Scientist: A phenylalanine on a loop of aspartate 1-decarboxylase sits at the center of this site, and two helices of a 70-residue minibinder gather around it.

The target sequence is MMIEVLKSKLHCVRVTEANLNYMGSITIDEDLMDAANMIAGEKVHIVDNNNGERFETYIIKGERGSGCICLNGAAARKVQVGDIVIIMSYAMMDFEEAKSFKPTVVFPDSAMNKIV

The starting binder is SERRRRENEVYLREFLDHVRQRGLSAENTFRRLLQHFPGMSAREAVREFIRVMREEGYYEHMAALRRLAR

This is the structural model for those sequences.
């Protein structure tokens, strides 16, 4: 039986930019992507802790080490710069495999969006 | 409540994995604990985190975390 389970979570990062003039996406510092085992084009679910908005989009690679978390396109209307968000992705896997699967969950410095 | 304690325990174990994997200092661990678990006081967060650390066999930082929370 196939189920959907949490694969990756960036817990509490700060939105650094919101850009209406681009396709719906989220740009994420590549250091954060690597730490959370996320890749460009990956679908993510986003929860905004400040306003309660929940939505989905896909990842675009951001400049490594920049700390960027930029909401683009229509998603930019759901956030404000400075908001704290949780970014999650899910994987489909067999139920028995899922029992021993461990998601990658990271807790960055939410002021600087740094892993360390 | 016991239900809330169980739920926090799951998240605190995930946080411990992050601390171990990234080699966070005691000071950075304390700051992150407060940033990511805002529903607990500093004393409560450190107490609960130390309990989880002991259950998982991780003993680093305990004295420093207690001092930081005083």
């Amino acid at each position: 039986m196939m189920i959907e389970v949490l694969k990756s979570k960036l817990h509490c990062v700060r939105v650094t930019e919101a850009n209406l003039n681009y396709m719906g996406s989220i740009t994420i510092d590549e250091d954060l992507m690597d730490a959370a085992n996320m890749i460009a084009g990956e679908k993510v679910h986003i929860v905004d802790n400040n306003n309660g908005e929940r939505f989905e989009t896909y990842i675009i690679k951001g400049e490594r080490g920049s700390g960027c978390i930029c909401l683009n396109g229509a998603a930019a209307r759901k956030v404000q710069v400075g908001d704290i968000v949780i970014i999650m992705s899910y994987a489909m896997m067999d139920f028995e495999e899922a029992k021993s699967f461990k998601p990658t969950v990271v807790f960055p410095d939410s002021a600087m969006n740094k892993i360390v | 409540s016991e239900r809330r304690r169980r739920e926090n325990e799951v998240y605190l174990r995930e946080f411990l994995d992050h601390v171990r994997q990234r080699g966070l200092s005691a000071e950075n661990t304390f700051r992150r604990l407060l940033q990511h678990f805002p529903g607990m006081s500093a004393r409560e967060a450190v107490r609960e985190f130390i309990r989880v650390m002991r259950e998982e066999g991780y003993y680093e930082h305990m004295a420093a975390l207690r001092r930081l929370a005083r």

How should I read the replacements?

Colleague: Every structure here, and every gain, loss or lack of change, is a computational estimate rather than a measurement. Each trial alters the template, meaning the best binder so far, and is compared with it. That phenylalanine is the target's F107.

Scientist: The binder's H36, on helix 2, hydrogen-bonds to target H11 and the backbones of H11 and P108, and lies against H11, C12 and F107. What does H36L do to binding?

Colleague: It is predicted to impair binding. The variant has no reliable placement, so its contacts are unknown, but leucine cannot form those hydrogen bonds, which may explain the loss.

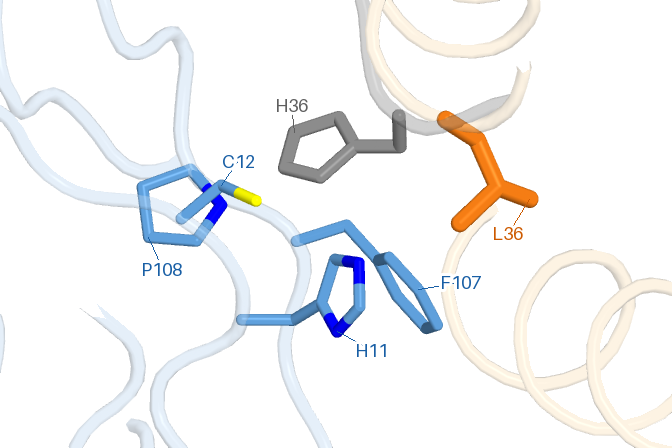
H36L is shown with the old side chain in gray, the new one in orange, and target H11, C12, F107 and P108 in blue. Here and below, any dashes link polar atoms that lie close in one sampled model; the text counts only contacts that most of the models share.

Scientist: Binder F15, on helix 1, rests against target F107. Does F15W help, hurt or make no difference?

Colleague: It hurts predicted binding badly, and no convincing complex emerges. Tryptophan's double ring may be too large for the space beside F107.

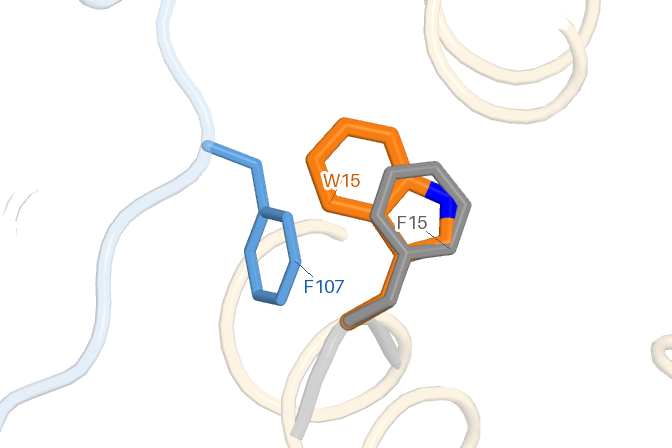
F15W is laid onto the earlier design's pose, beside target F107.

Scientist: Would F15Y, at that same contact, bind less well than the template?

Colleague: Yes, it is expected to bind less well. Its position on the target is uncertain, but the added hydroxyl may fit poorly where a plain ring sits.

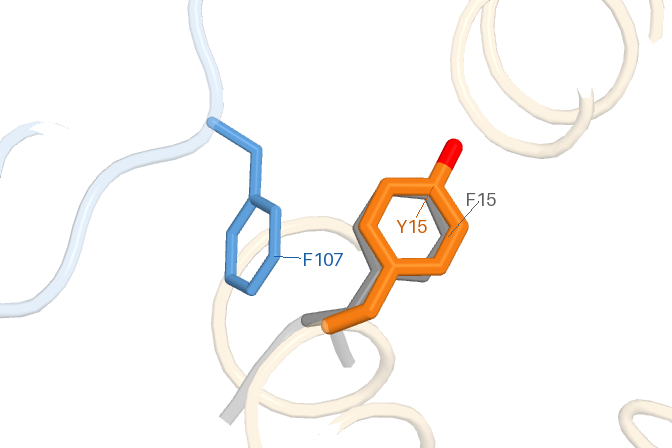
F15Y is shown next to target F107.

Scientist: On helix 1, R4 has no lasting target contact, while E14 leans on target V105 and F107. Would you keep or drop R4E with E14D?

Colleague: Drop it; predicted binding suffers, with no dependable bound arrangement. Aspartate may be too short to keep the packing, or the charge reversal at position 4 may matter. This trial cannot separate them.

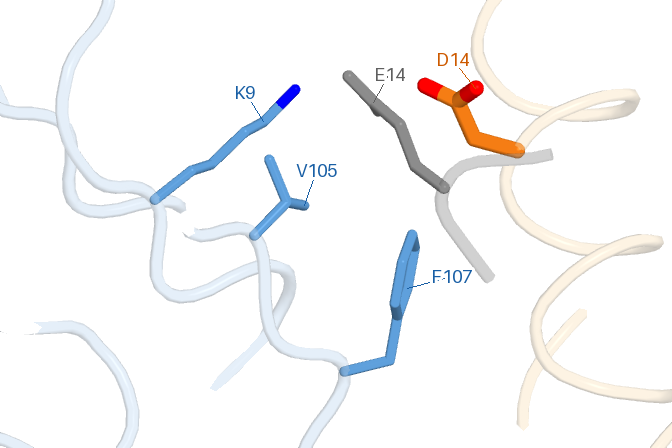
E14D is shown with target K9, V105 and F107.

Scientist: R32, on helix 2, hydrogen-bonds to the target backbone at F107, I115 and V116, and touches P108 and D109. Does R32L reduce affinity?

Colleague: No, computed affinity increases, and R32L enters the template. Leucine settles against target D109 and V116. Binder N28 now also reaches V116, and binder Q35 gains a hydrogen bond to target S110. A compact, branched side chain may let the helix seat better, outweighing arginine's lost hydrogen bonds.

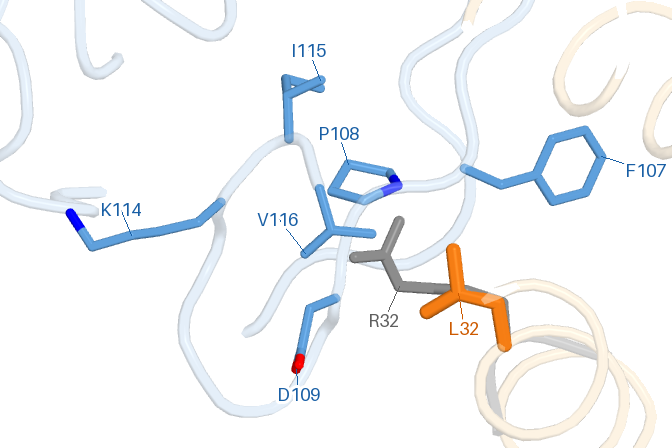
R32L is shown among target F107, P108, D109, I115 and V116.

Scientist: Q35, on helix 2, touches and hydrogen-bonds to target D109 and S110, including the S110 backbone. Explain what Q35R does.

Colleague: It weakens modelled binding. Arginine forms a salt bridge with D109 but leaves S110, and binder H36 loses its contact with target C12. One charge pair apparently cannot replace glutamine's close fit.

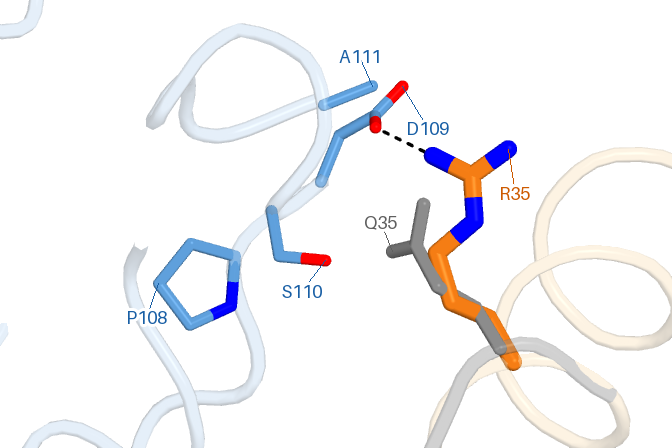
Q35R is shown beside target P108, D109, S110 and A111.

Scientist: Return to binder F15, against target F107. How do you rate F15L?

Colleague: It hurts, by prediction. Leucine still meets F107, but binder Q35 loses a hydrogen bond to target S110, and binder H36 no longer presses on target P108. Taken with tryptophan and tyrosine, this suggests that phenylalanine's particular shape matters.

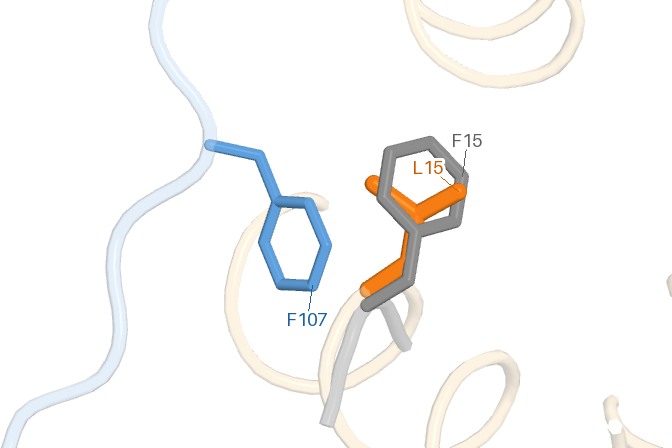
F15L is shown with target F107.

Scientist: On helix 2, N28 touches target V116, and Q35 holds target D109 and S110. Would N28V with Q35Y bind less well than the template?

Colleague: Yes, far less well in the prediction. Valine keeps the V116 contact, but tyrosine only grazes target S110 and A111, and binder L24, in the loop, parts from V116. Losing glutamine's hydrogen bonds is a plausible cause, though neither replacement is isolated.

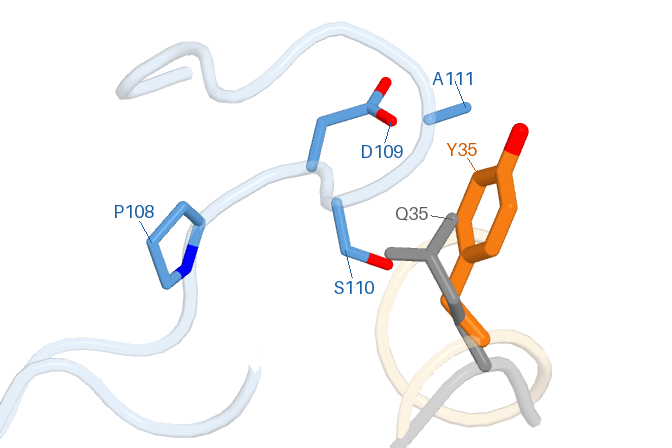
Q35Y is shown along the target loop from P108 to A111.

Scientist: In this template, binder E14 makes a salt bridge with target K9 besides touching V105 and F107. Would you keep E14N?

Colleague: Either way; predicted binding hardly shifts, so the template retains E14. Asparagine preserves the packing without the salt bridge, which suggests that the charge pair contributes little.

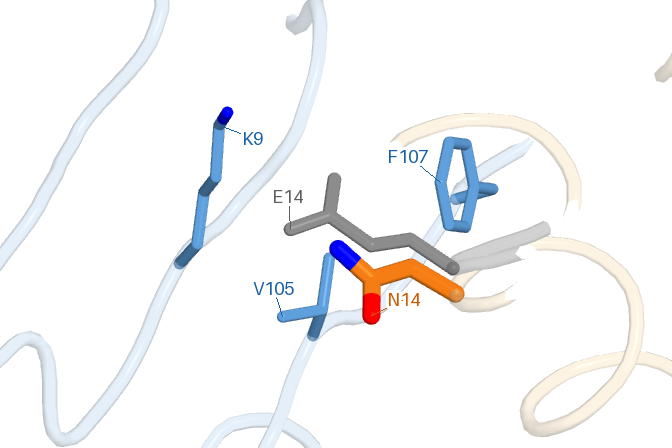
E14N is shown near target K9, V105 and F107.

Scientist: Binder E14 has those same contacts, and binder H36 lies against target H11, C12, F107 and P108, hydrogen-bonding to H11 and P108. Does E14W with H36I reduce affinity?

Colleague: Yes, computed affinity decreases. Tryptophan spreads over target L6, P103, V105 and F107, while isoleucine retains only F107. Other contacts rearrange: binder Y11 gains a hydrogen bond to target K9, for example, while binder L32 and Q35 release target V116 and D109, respectively. Histidine's removal may be the cost, as with H36L, but tryptophan could share the blame.

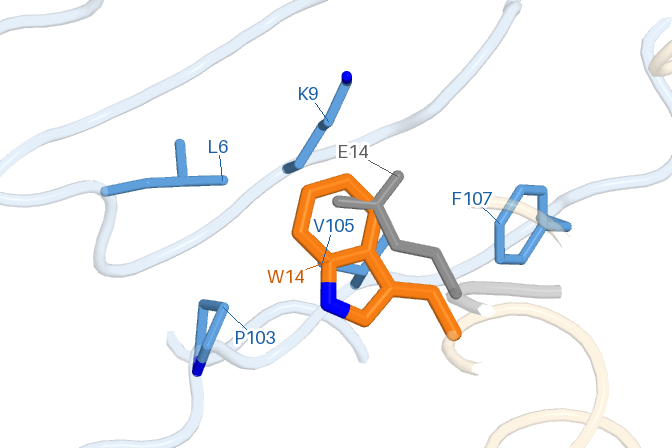
E14W is shown with target L6, K9, P103, V105 and F107.

Scientist: R22, on helix 1, touches target I115, and binder L32 touches target D109 and V116. What do R22L and L32S do together?

Colleague: They severely impair predicted binding, leaving no trustworthy placement. Small, polar serine probably cannot supply leucine's packing, although the share due to R22L is unknown.

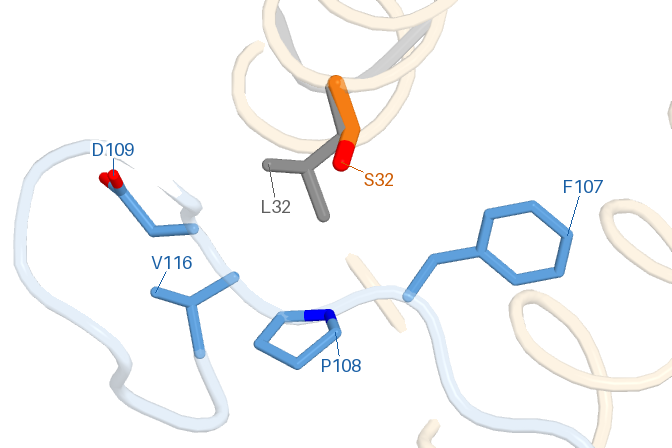
L32S is laid onto the earlier design's pose, with target F107, P108, D109 and V116.

Scientist: H18, on helix 1, lies against target V106 and F107 and hydrogen-bonds to the F107 backbone. Binder N28 touches target V116. Rate H18Y with N28D.

Colleague: The pair helps predicted binding, and both join the template. Tyrosine keeps the packing without the hydrogen bond, and aspartate stays on V116. Binder R22 gains a hydrogen bond to the V116 backbone, while binder Q35 loses one to target S110. The larger ring may cover the surface better, or aspartate may help position R22; neither can take the credit alone.

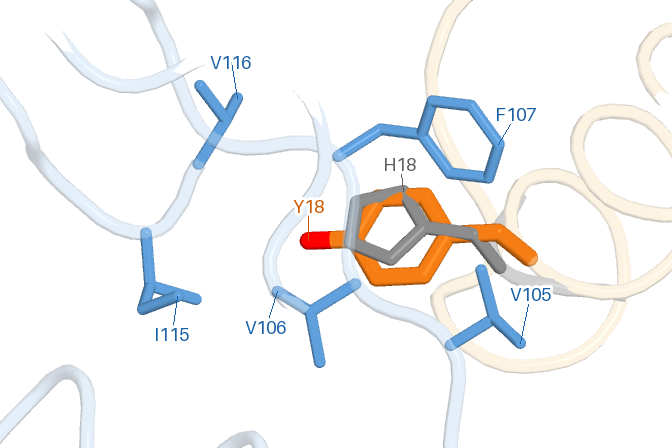
H18Y is shown among target V105, V106, F107, I115 and V116.

Scientist: Binder Q35 now touches target D109 and hydrogen-bonds to it and to the S110 backbone. Would Q35H bind less well?

Colleague: Yes, that is the prediction. Histidine engages S110 through both backbone and side chain but gives up D109, and binder H36 again loses target C12. The rigid ring may be unable to span the loop as glutamine does.

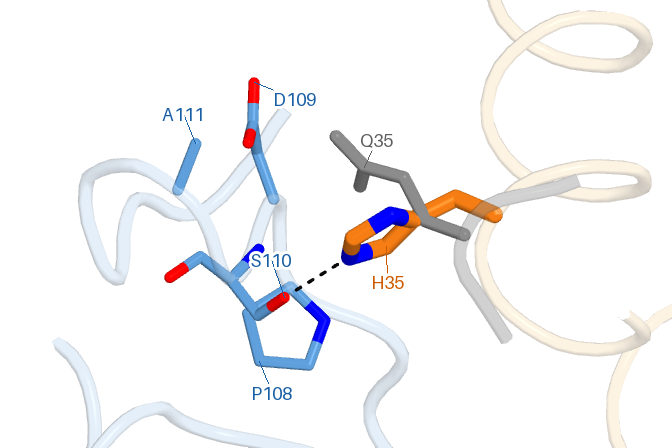
Q35H is shown with target P108, D109, S110 and A111.

Scientist: Binder R22 hydrogen-bonds to the backbone of target V116. Keep R22Y or drop it?

Colleague: Either way; modelled binding is about the same, and R22 stays. Tyrosine rests on target I115 instead, and binder Q35 gains contact with target S110. The new packing may offset the lost bond.

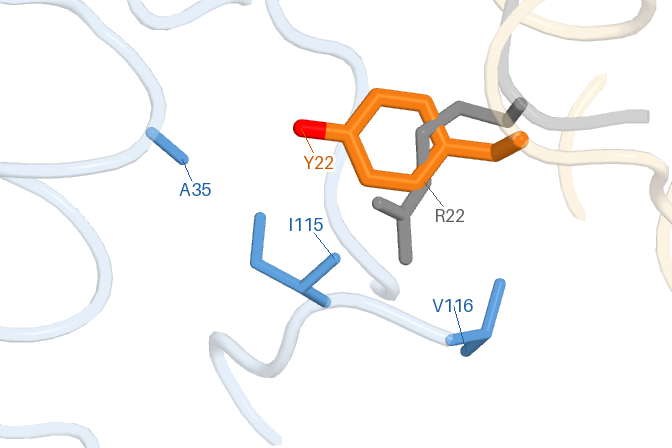
R22Y is shown near target A35, I115 and V116.

Scientist: Binder L32 sits against target D109 and V116. Does L32M lower affinity?

Colleague: Yes, predicted affinity falls. Methionine touches the same residues, binder Q35 regains a hydrogen bond to target S110, and binder F37 reaches target F107, so the contacts do not explain it. Methionine's more flexible chain might cost more to hold in place.

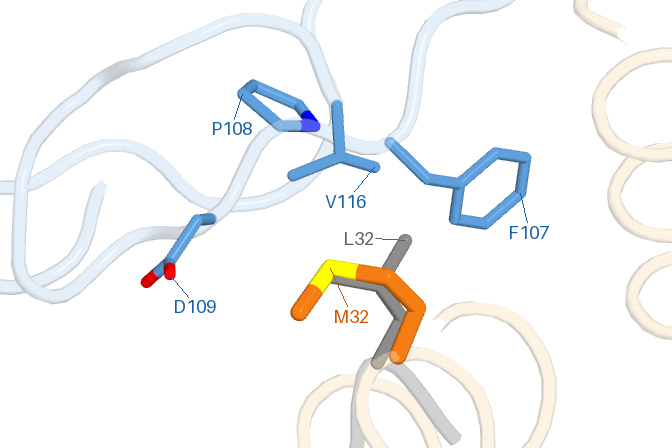
L32M is shown beside target F107, P108, D109 and V116.

Scientist: R31, on helix 2, forms a salt bridge with target D109. Explain the effect of R31N.

Colleague: It leaves computed binding essentially unchanged, and the template keeps R31. Asparagine makes no persistent target contact, and binder Q35 loses its hydrogen bond to D109. Neither link to D109 therefore seems essential.

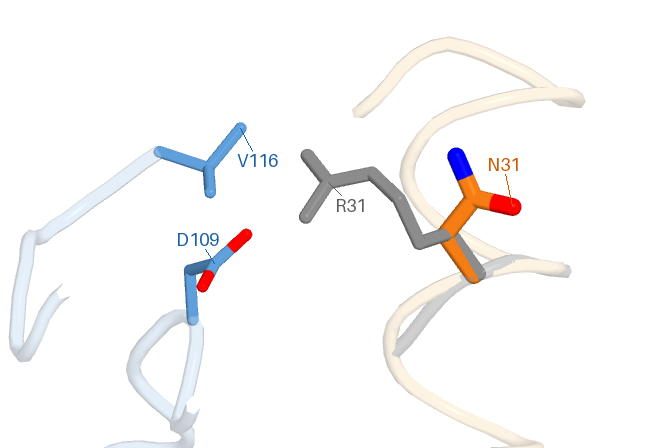
R31N is shown with target D109 and V116.

Scientist: Binder Q35 spans target D109 and the S110 backbone in the template. Is Q35K helpful, harmful or neutral?

Colleague: Very harmful to predicted binding. Like arginine, lysine pairs with D109, abandons S110, and costs binder H36 its contact with target C12. Glutamine's value may lie in holding the S110 backbone without disturbing H36, though the contacts do not show why lysine's penalty is so large.

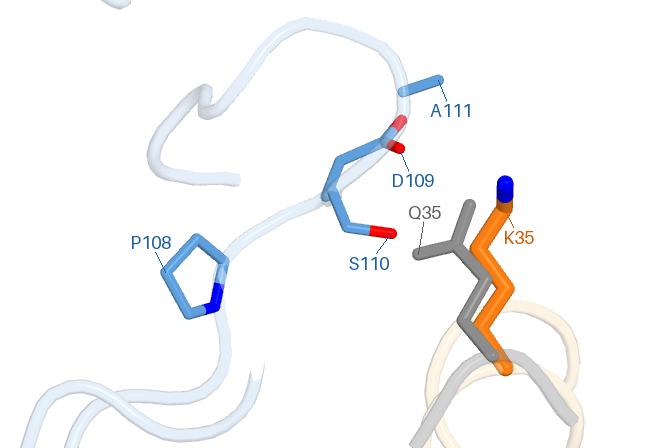
Q35K is shown against target P108, D109, S110 and A111.

Scientist: The binder's Y11, on helix 1, only brushes target K9 and F107. Would Y11T bind less well than the template?

Colleague: No, it is expected to bind better, and it is carried forward. Threonine tucks against the target's H11 and F107. Its short, branched side chain probably fits where the long ring cannot settle.

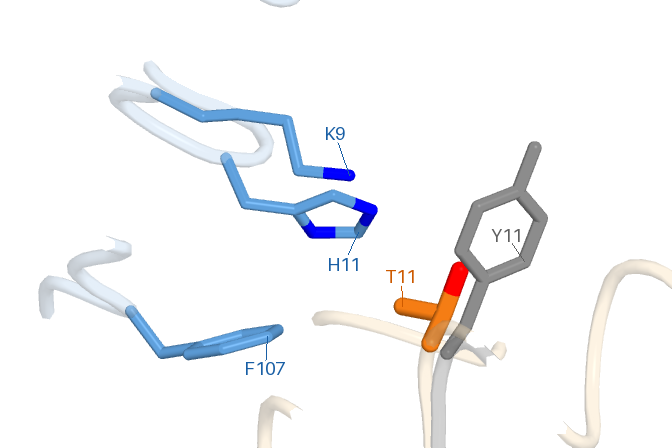
Y11T is shown with target K9, H11 and F107.

Scientist: Which design comes out best overall?

Colleague: The one carrying Y11T, H18Y, N28D and R32L. It is predicted to bind far better than the start, with a confidently modelled interface.

Its sequence is SERRRRENEVTLREFLDYVRQRGLSAEDTFRLLLQHFPGMSAREAVREFIRVMREEGYYEHMAALRRLAR

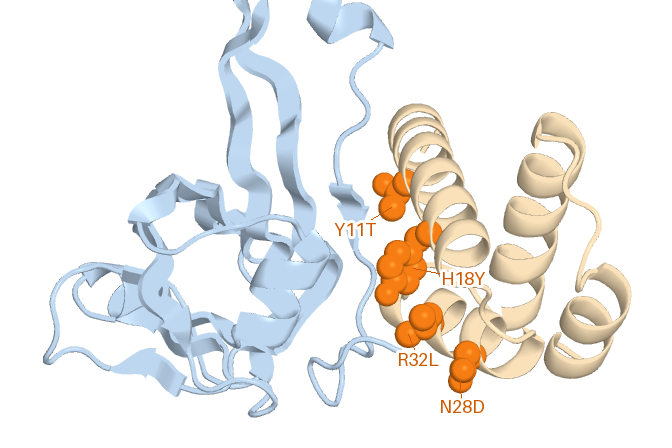
The whole final complex is shown with the target in pale blue, the binder in pale orange, and side chains that differ from the start as orange spheres.

Scientist: So what does this target want from a binder?

Colleague: The predictions favor a close fit around target F107. Helix 1 supplies it with a small threonine at 11, phenylalanine at 15, and glutamate or asparagine at 14. Tyrosine at 18 is favored together with aspartate at 28. On helix 2, they favor leucine at 32 against target V116, glutamine at 35 reaching the target's S110 backbone, and histidine at 36 hydrogen-bonding to target H11 and P108.

The salt bridges from binder positions 14 and 31 each appear dispensable, and position 22 accepts arginine or tyrosine. The predictions argue against enlarging or removing the ring at 15, using long, flexible side chains at 32, placing a positive charge or a ring at 35, and trading histidine at 36 for an aliphatic residue.